Nanobody mutations against a STAS domain protein

The target is a STAS domain-containing protein from Desulfobacterales: MEISVLQEKDTVYFVVGGDIDERGADMLTNQFRELTVKAAVTNLILDFKSVAYIGSSGIGAIILFYKKLAQSGGSISIRNVSKEIYDLLSDLDINKIIRIYSA

The starting nanobody, numbered sequentially like the target, is: QVKLQESGGGLVQPGGSLRLSCASSVPISSALAAGWYRQAPGKQRELVAGILLFDRLKYADSVKGRFTISRDDAKNTVFLQMNSLTTEDTAVYYCNALYHSGRRPVRYWGQGTQVTVSS

Co-folded model of the target and the binder:
Amino acid sequence: MEISVLQEKDTVYFVVGGDIDERGADMLTNQFRELTVKAAVTNLILDFKSVAYIGSSGIGAIILFYKKLAQSGGSISIRNVSKEIYDLLSDLDINKIIRIYSA
Amino acid sequence: QVKLQESGGGLVQPGGSLRLSCASSVPISSALAAGWYRQAPGKQRELVAGILLFDRLKYADSVKGRFTISRDDAKNTVFLQMNSLTTEDTAVYYCNALYHSGRRPVRYWGQGTQVTVSS
């Protein structure tokens, strides 16, 4: 899994390439931590265009960071989500917490 | 292959209580979601209660305050405590759980247990 980071003012884009398994979740968590150290971020957008799989660890990492951003008035959303992942996240009511856009 | 086995159904009078159990052949702690659906004759299967990832609970409006879902990871079992039962709760109750099967989320179902609320 790879993460490309793009920043545009107060919006940061994480372009995620590959599976968000346990190792991918650790990588994502590390990028979240680096983001909070380096800059004040009010919007984070996760681009799932190249994501075919997400496990419970990845979902957990995203929810934890959502809670952290919400405490400081920030936001997180997920874009370009495949139908299979959209349906999974919807089955888990994640779409009621985090805005999710299909591809 | 995940197998789910319901038990605890039966006949009960209105106002009574029943506790349904669902044993899983796979650790319930690895499930993405688990819960209960029901289907009355001539009606569509409907959600009753669910435990979603990270213990987030979900209930149908018709059962809120009367039914409680819980799980016991050591026993690999999901429970549905049903109180203040009415005749409208009469249905076949199905346990279900969502697991990753390889790379795909797959929902598995039990065979169902009959709950009949009648005087």

All structures and binding outcomes here are computed predictions, not laboratory measurements.

1. Problem: Should I prioritize a nanobody with tyrosine in place of Leu32, valine in place of Ala34, aspartate in place of His100 and lysine in place of Arg104? Solution: Yes, predicted binding rises, and this mutant becomes the baseline. In CDR1, where leucine only grazes the target, the larger Tyr32 rests against its Ser56, Leu88 and Leu92 and hydrogen-bonds to its Ile54 backbone. In CDR3, Asp100 adds a hydrogen bond to target Tyr53, and Arg103 gains a salt bridge to target Asp21. Val34 and Lys104 make little or no contact. The new bonds probably help, though no mutation is isolated.

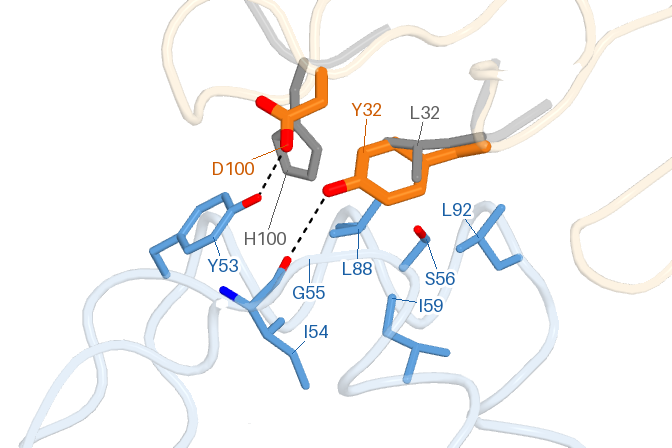
Tyrosine replacing Leu32 and aspartate replacing His100 near target Tyr53, Ile54, Ser56 and Leu92, with old side chains gray, new ones orange and target residues blue. Dashes in these pictures mark polar contacts in a single prediction; a bond that most other predictions lack is treated as absent in the text.

2. Problem: Do isoleucine in place of Leu52 and histidine in place of Arg103 make the association less stable? Solution: Yes, much less stable in the model. Histidine, shorter and mostly neutral, stays against target Tyr53 but loses arginine's salt bridges to target Asp19 and Asp21. In CDR2, Ile52 loses target Asp93, and its neighbours Leu53 and Phe54 shed hydrophobic contacts.

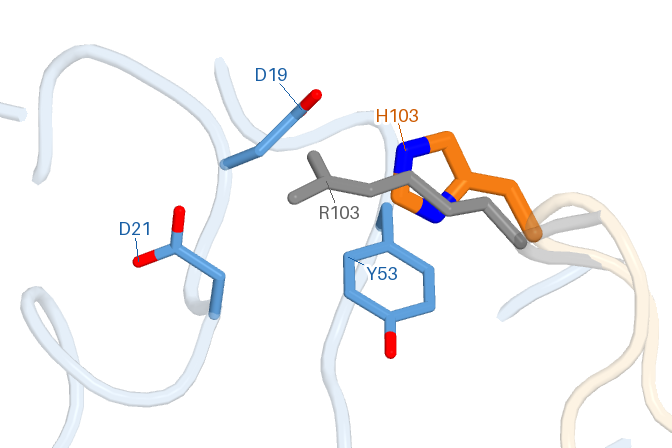
Histidine replacing Arg103 beside target Asp19, Asp21 and Tyr53.

3. Problem: True or false: glutamine in place of Leu98 with threonine in place of Asp100 strengthens binding. Solution: False; predicted binding is far weaker, with no reliable complex to inspect. Baseline Leu98 only brushes target Leu88 and Asp91, while Asp100 hydrogen-bonds to target Tyr53. Disturbing that bond or making position 98 polar may be responsible.

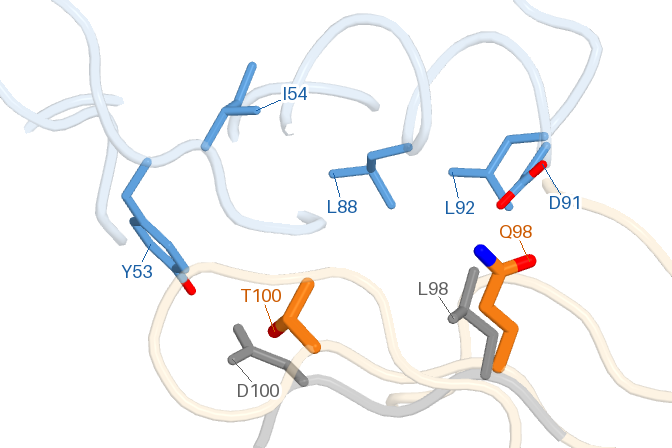
Glutamine replacing Leu98 and threonine replacing Asp100 near target Tyr53, Leu88 and Asp91.

4. Problem: May I ask whether valine in place of Ser101 and alanine in place of Pro105 are bad news for binding? Solution: No, the prediction is good news, and this mutant becomes the baseline. Position 101 has no lasting target contact either way, and alanine gives up most of proline's contact with target Glu84 and Leu88. The contacts do not explain the gain.

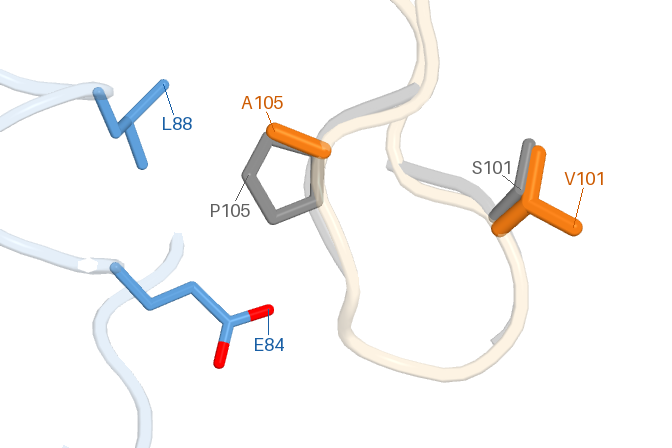
Alanine replacing Pro105 and valine replacing Ser101, with target Glu84 and Leu88.

5. Problem: Is complex formation favoured or disfavoured by tryptophan in place of Phe54 and glycine in place of Leu98? Solution: Strongly disfavoured, the model predicts. Phenylalanine covers the target helix at Ile59, Gly60 and Ile63; tryptophan keeps only Ile63, perhaps because it is too bulky. Gly98 loses leucine's light contacts, and Tyr32 loses its backbone hydrogen bond. New bonds, including a salt bridge from Arg56 to target Asp93, apparently cannot compensate.

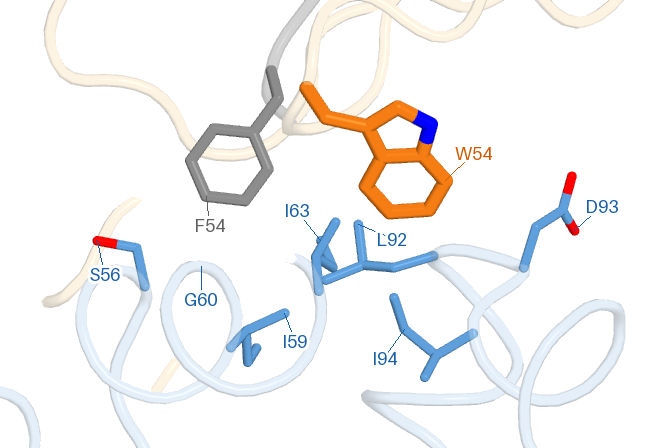
Tryptophan replacing Phe54 beside target Ile59, Gly60 and Ile63.

6. Problem: Should I prioritize methionine in place of Asp100 with arginine in place of Gly102? Solution: Yes, predicted binding rises, and both mutations join the baseline. Methionine gives up the hydrogen bond to target Tyr53 but lies against both that ring and target Leu88, suggesting that a flexible hydrophobic chain suits this spot. Tyr32 shifts its hydrogen bond to the target's Ser56 backbone, gaining contact with Gly55 and losing Leu88. Arg102 has no persistent contact, though an indirect contribution is possible.

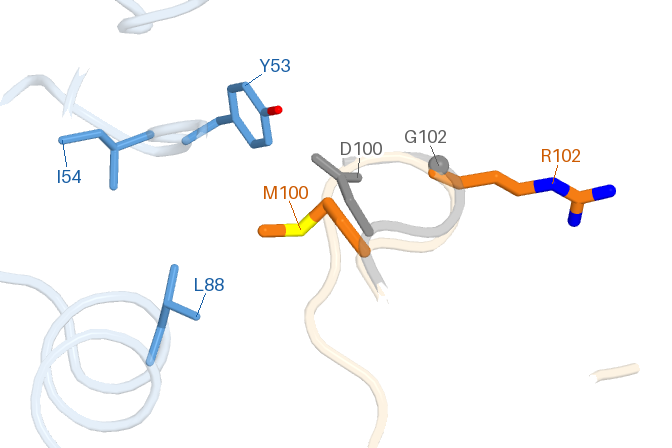
Methionine replacing Asp100 and arginine replacing Gly102, with target Tyr53, Ile54 and Leu88.

7. Problem: Do valine in place of Arg56 and leucine in place of Ala105 destabilize the association? Solution: Yes, severely in the prediction, which finds no dependable arrangement. Valine's side chain cannot reproduce Arg56's hydrogen bond to the target's Leu92 backbone, and leucine might crowd target Leu88, which alanine just touches.

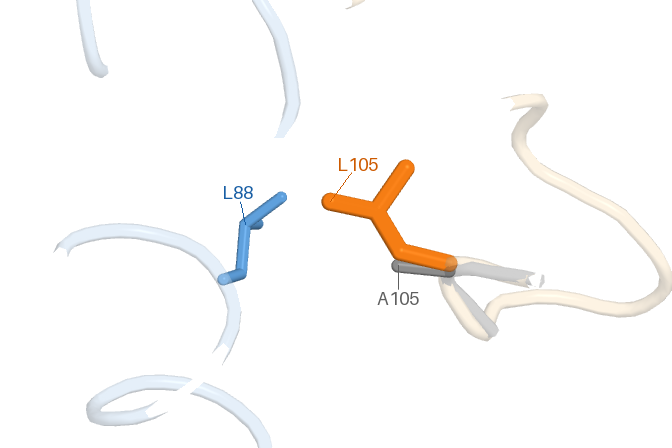
Leucine replacing Ala105 near target Leu88, overlaid on the baseline pose.

8. Problem: True or false: leucine in place of Phe54 with glutamate in place of Arg56 strengthens binding. Solution: False; computed binding gets much weaker. Leu54 reaches target Ile63 and Leu64 but leaves Ile59 and Gly60. Glu56 loses the bond to the target's Leu92 backbone, and its negative charge may be unwelcome near target Asp93. Arg103 also loses target Asp21.

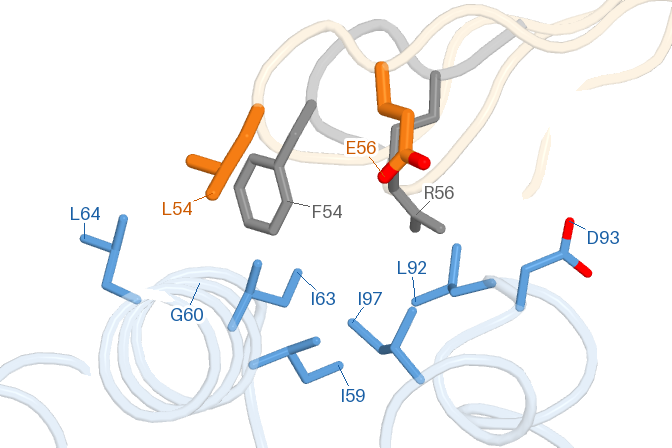
Leucine replacing Phe54 and glutamate replacing Arg56 near target Ile59, Ile63, Leu92 and Asp93.

9. Problem: Would you mind telling me whether proline in place of Tyr32 and serine in place of Leu98 are bad news? Solution: Yes, very bad news for predicted binding, and the complex is uncertain. Proline lacks the reach and hydroxyl that tyrosine offers target Ser56, while serine removes hydrophobic bulk near target Leu88 and Leu92.

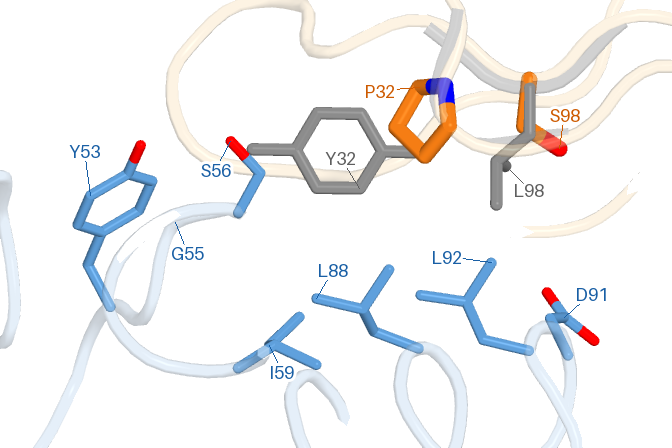
Proline replacing Tyr32 and serine replacing Leu98 near target Ser56, Leu88 and Leu92, overlaid on the baseline pose.

10. Problem: Do phenylalanine in place of Tyr32 and leucine in place of Lys104 favour or disfavour complex formation? Solution: They strongly disfavour it in the model. Phe32 contacts target Ser56, Ile59, Leu88 and Leu92 but, lacking a hydroxyl, loses the backbone hydrogen bond. Leu104 forfeits the salt bridge that baseline Lys104 now makes with target Glu84, and Arg103 loses target Asp21. Hydrophobic contact seems a poor substitute for these polar links.

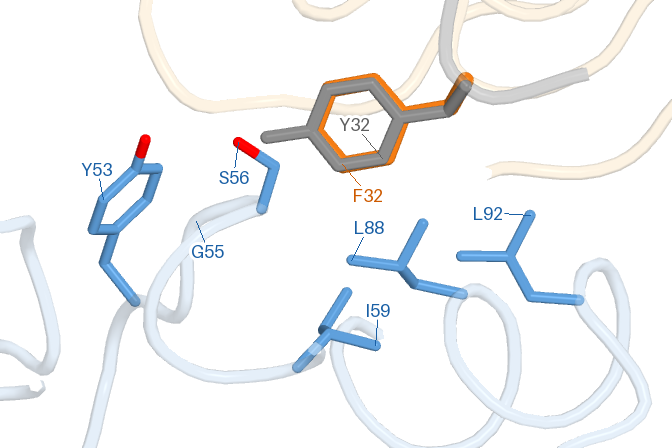
Phenylalanine replacing Tyr32 among target Ser56, Ile59, Leu88 and Leu92.

11. Problem: Should I prioritize asparagine in place of Ala33 with isoleucine in place of Leu53? Solution: No, predicted binding falls sharply, leaving no trustworthy pose. Leu53 nestles against target Ser56, Ile59 and Leu92, where isoleucine's earlier branch may fit poorly. Asparagine adds polar bulk where alanine skims target Leu92.

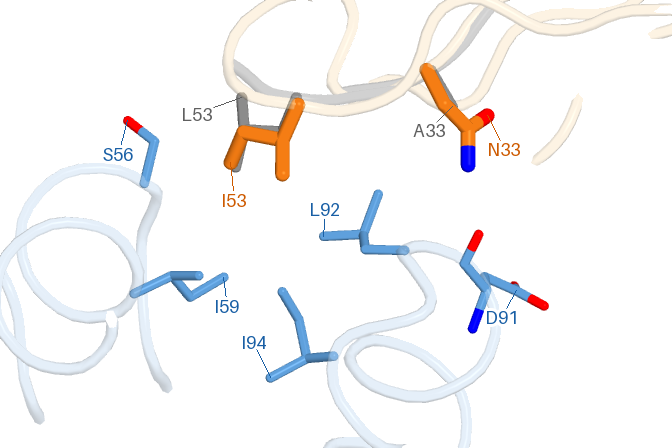
Isoleucine replacing Leu53 and asparagine replacing Ala33 near target Ser56, Ile59 and Leu92, overlaid on the baseline pose.

12. Problem: Is the association less stable with threonine in place of Leu53, lysine in place of Arg56, lysine in place of Arg103 and threonine in place of Lys104? Solution: Yes, it is predicted to be far less stable, with no convincing structure. The threonines remove hydrophobic bulk beside target Ile59 and the charge facing target Glu84. The lysines keep their charge but lack arginine's broad hydrogen-bonding tip. Any of these could matter.

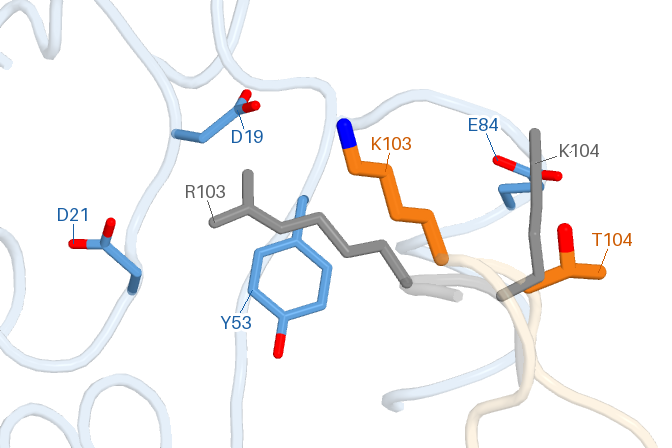
Lysine replacing Arg103 and threonine replacing Lys104 near target Asp19, Asp21 and Glu84, overlaid on the baseline pose.

13. Problem: True or false: asparagine in place of Tyr32 with threonine in place of Ala33 strengthens binding. Solution: False; expected binding drops steeply, and the nanobody cannot be placed reliably. Asparagine can hydrogen-bond, but is probably too short to span target Gly55, Ser56 and Leu92 as tyrosine does. Threonine may also crowd target Leu92.

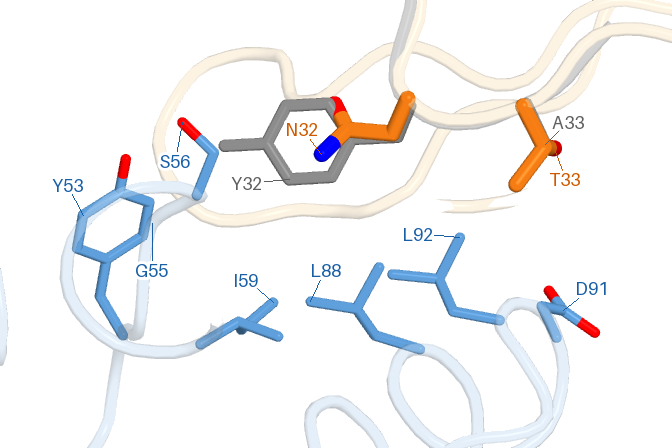
Asparagine replacing Tyr32 and threonine replacing Ala33 near target Gly55, Ser56 and Leu92, overlaid on the baseline pose.

14. Problem: May I ask whether leucine in place of Tyr32, phenylalanine in place of Leu53, leucine in place of Phe54 and lysine in place of Arg103 are bad news? Solution: Yes, predicted binding suffers greatly. Phe53 adds contact with target Gly60, but Leu32 keeps only target Leu92, and Leu54 only target Ile63. Lys103 bridges to target Asp19 but not Asp21, suggesting that charge alone does not replace arginine.

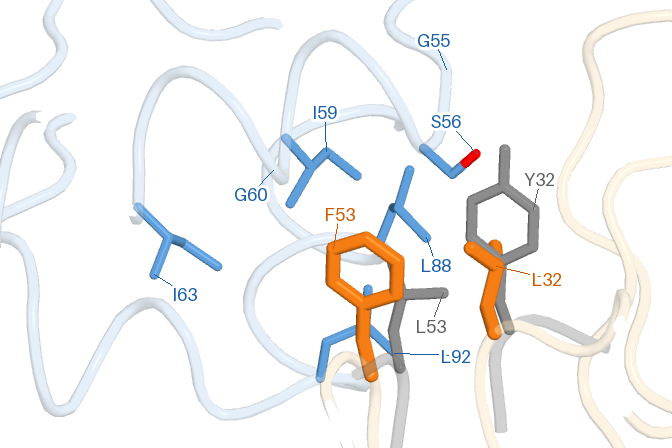
Phenylalanine replacing Leu53 and leucine replacing Tyr32 near target Ser56, Ile59, Gly60 and Leu92.

15. Problem: Is complex formation favoured or disfavoured by isoleucine in place of Tyr32 and valine in place of Lys58? Solution: Heavily disfavoured in the prediction, which yields no credible pose. Isoleucine cannot supply tyrosine's hydrogen bond. Valine removes a positive charge near target Lys96, which might help, but also removes the CDR2 salt bridge to target Asp93.

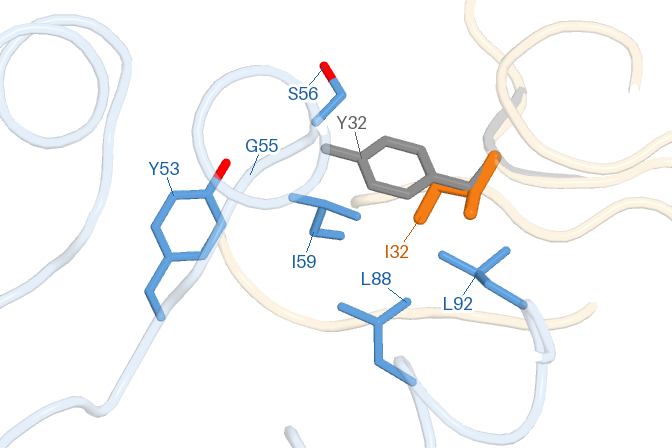
Isoleucine replacing Tyr32 near target Gly55, Ser56 and Leu92, overlaid on the baseline pose.

16. Problem: Should I prioritize glycine in place of Tyr32 with proline in place of Arg107? Solution: No, computed binding falls a long way, and the docking is uncertain. Glycine has no side chain to set against target Ser56 and Leu92. Proline cannot form Arg107's salt bridge to target Asp91 and may distort CDR3.

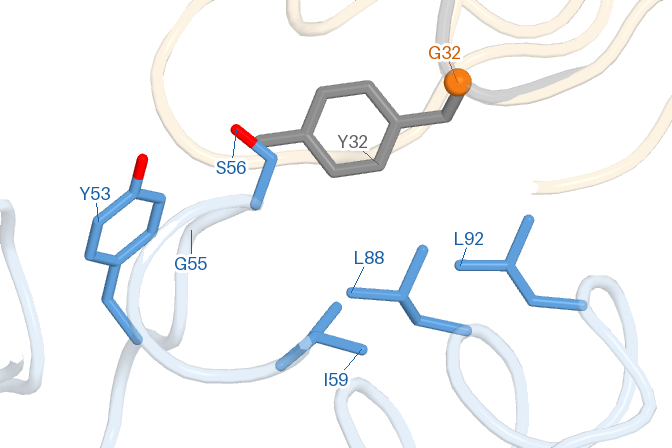
Glycine replacing Tyr32 near target Gly55, Ser56 and Leu92, overlaid on the baseline pose.

17. Problem: Do isoleucine in place of Leu52 and aspartate in place of Arg103 destabilize the association? Solution: Yes, greatly in the model, with no dependable complex. Aspartate would face target Asp19 and Asp21 with a like charge, so repulsion is plausible. Isoleucine may also disturb leucine's fit against target Leu92 and Asp93.

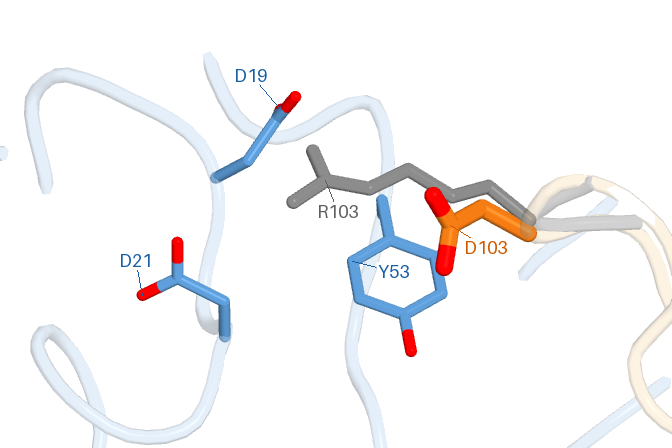
Aspartate replacing Arg103 beside target Asp19, Asp21 and Tyr53, overlaid on the baseline pose.

18. Problem: True or false: valine in place of Leu52 with serine in place of Arg103 strengthens binding. Solution: False; predicted binding is much weaker, and the pose is unreliable. Neutral serine cannot form salt bridges with target Asp19 and Asp21, and valine shortens the reach toward target Leu92. Either loss could explain the result.

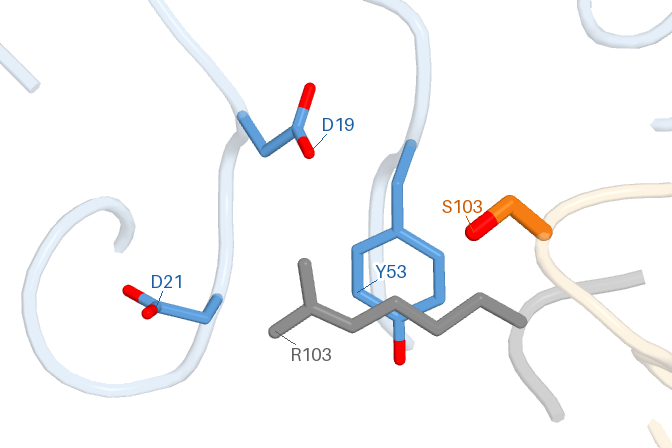
Serine replacing Arg103 beside target Asp19, Asp21 and Tyr53.

The best design is mutant 6, which also carries the surviving mutations of mutants 1 and 4. Its interface is modelled with confidence, and its predicted binding is far better than the starting nanobody's: QVKLQESGGGLVQPGGSLRLSCASSVPISSAYAVGWYRQAPGKQRELVAGILLFDRLKYADSVKGRFTISRDDAKNTVFLQMNSLTTEDTAVYYCNALYMVRRKAVRYWGQGTQVTVSS

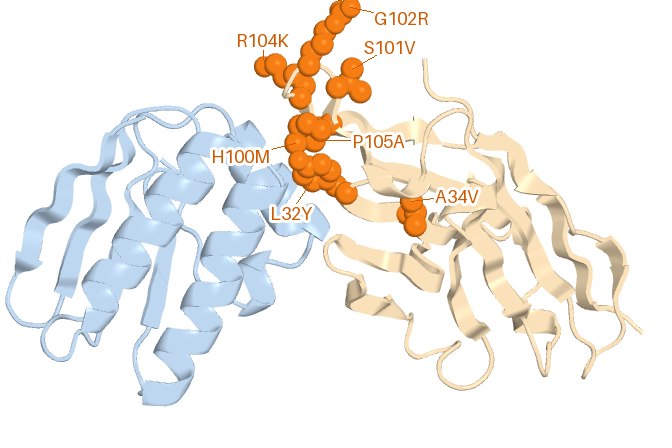
The final complex, with the target pale blue, the nanobody pale orange and side chains that differ from the start as orange spheres.

What does this target want? The predictions favour a closely fitted hydrophobic centre. The nanobody's Tyr32 offers both a ring against target Gly55, Ser56 and Leu92 and a hydrogen bond to the backbone. Leu52, Leu53 and Phe54 cover the patch formed by target Ile59, Gly60, Ile63 and Leu92, while flexible Met100 spans target Tyr53 and Leu88.

Around that centre, they favour long, positive side chains: Arg103 for target Asp19 and Asp21, Lys104 for target Glu84, Arg107 for target Asp91, Lys58 for target Asp93 and Arg56 for the target's Leu92 backbone.

They argue against replacing Tyr32, reshaping the CDR2 hydrophobic residues, making Leu98 small or polar, and removing or reversing those positive charges. Because every mutant combines mutations, these preferences for individual positions remain inferences.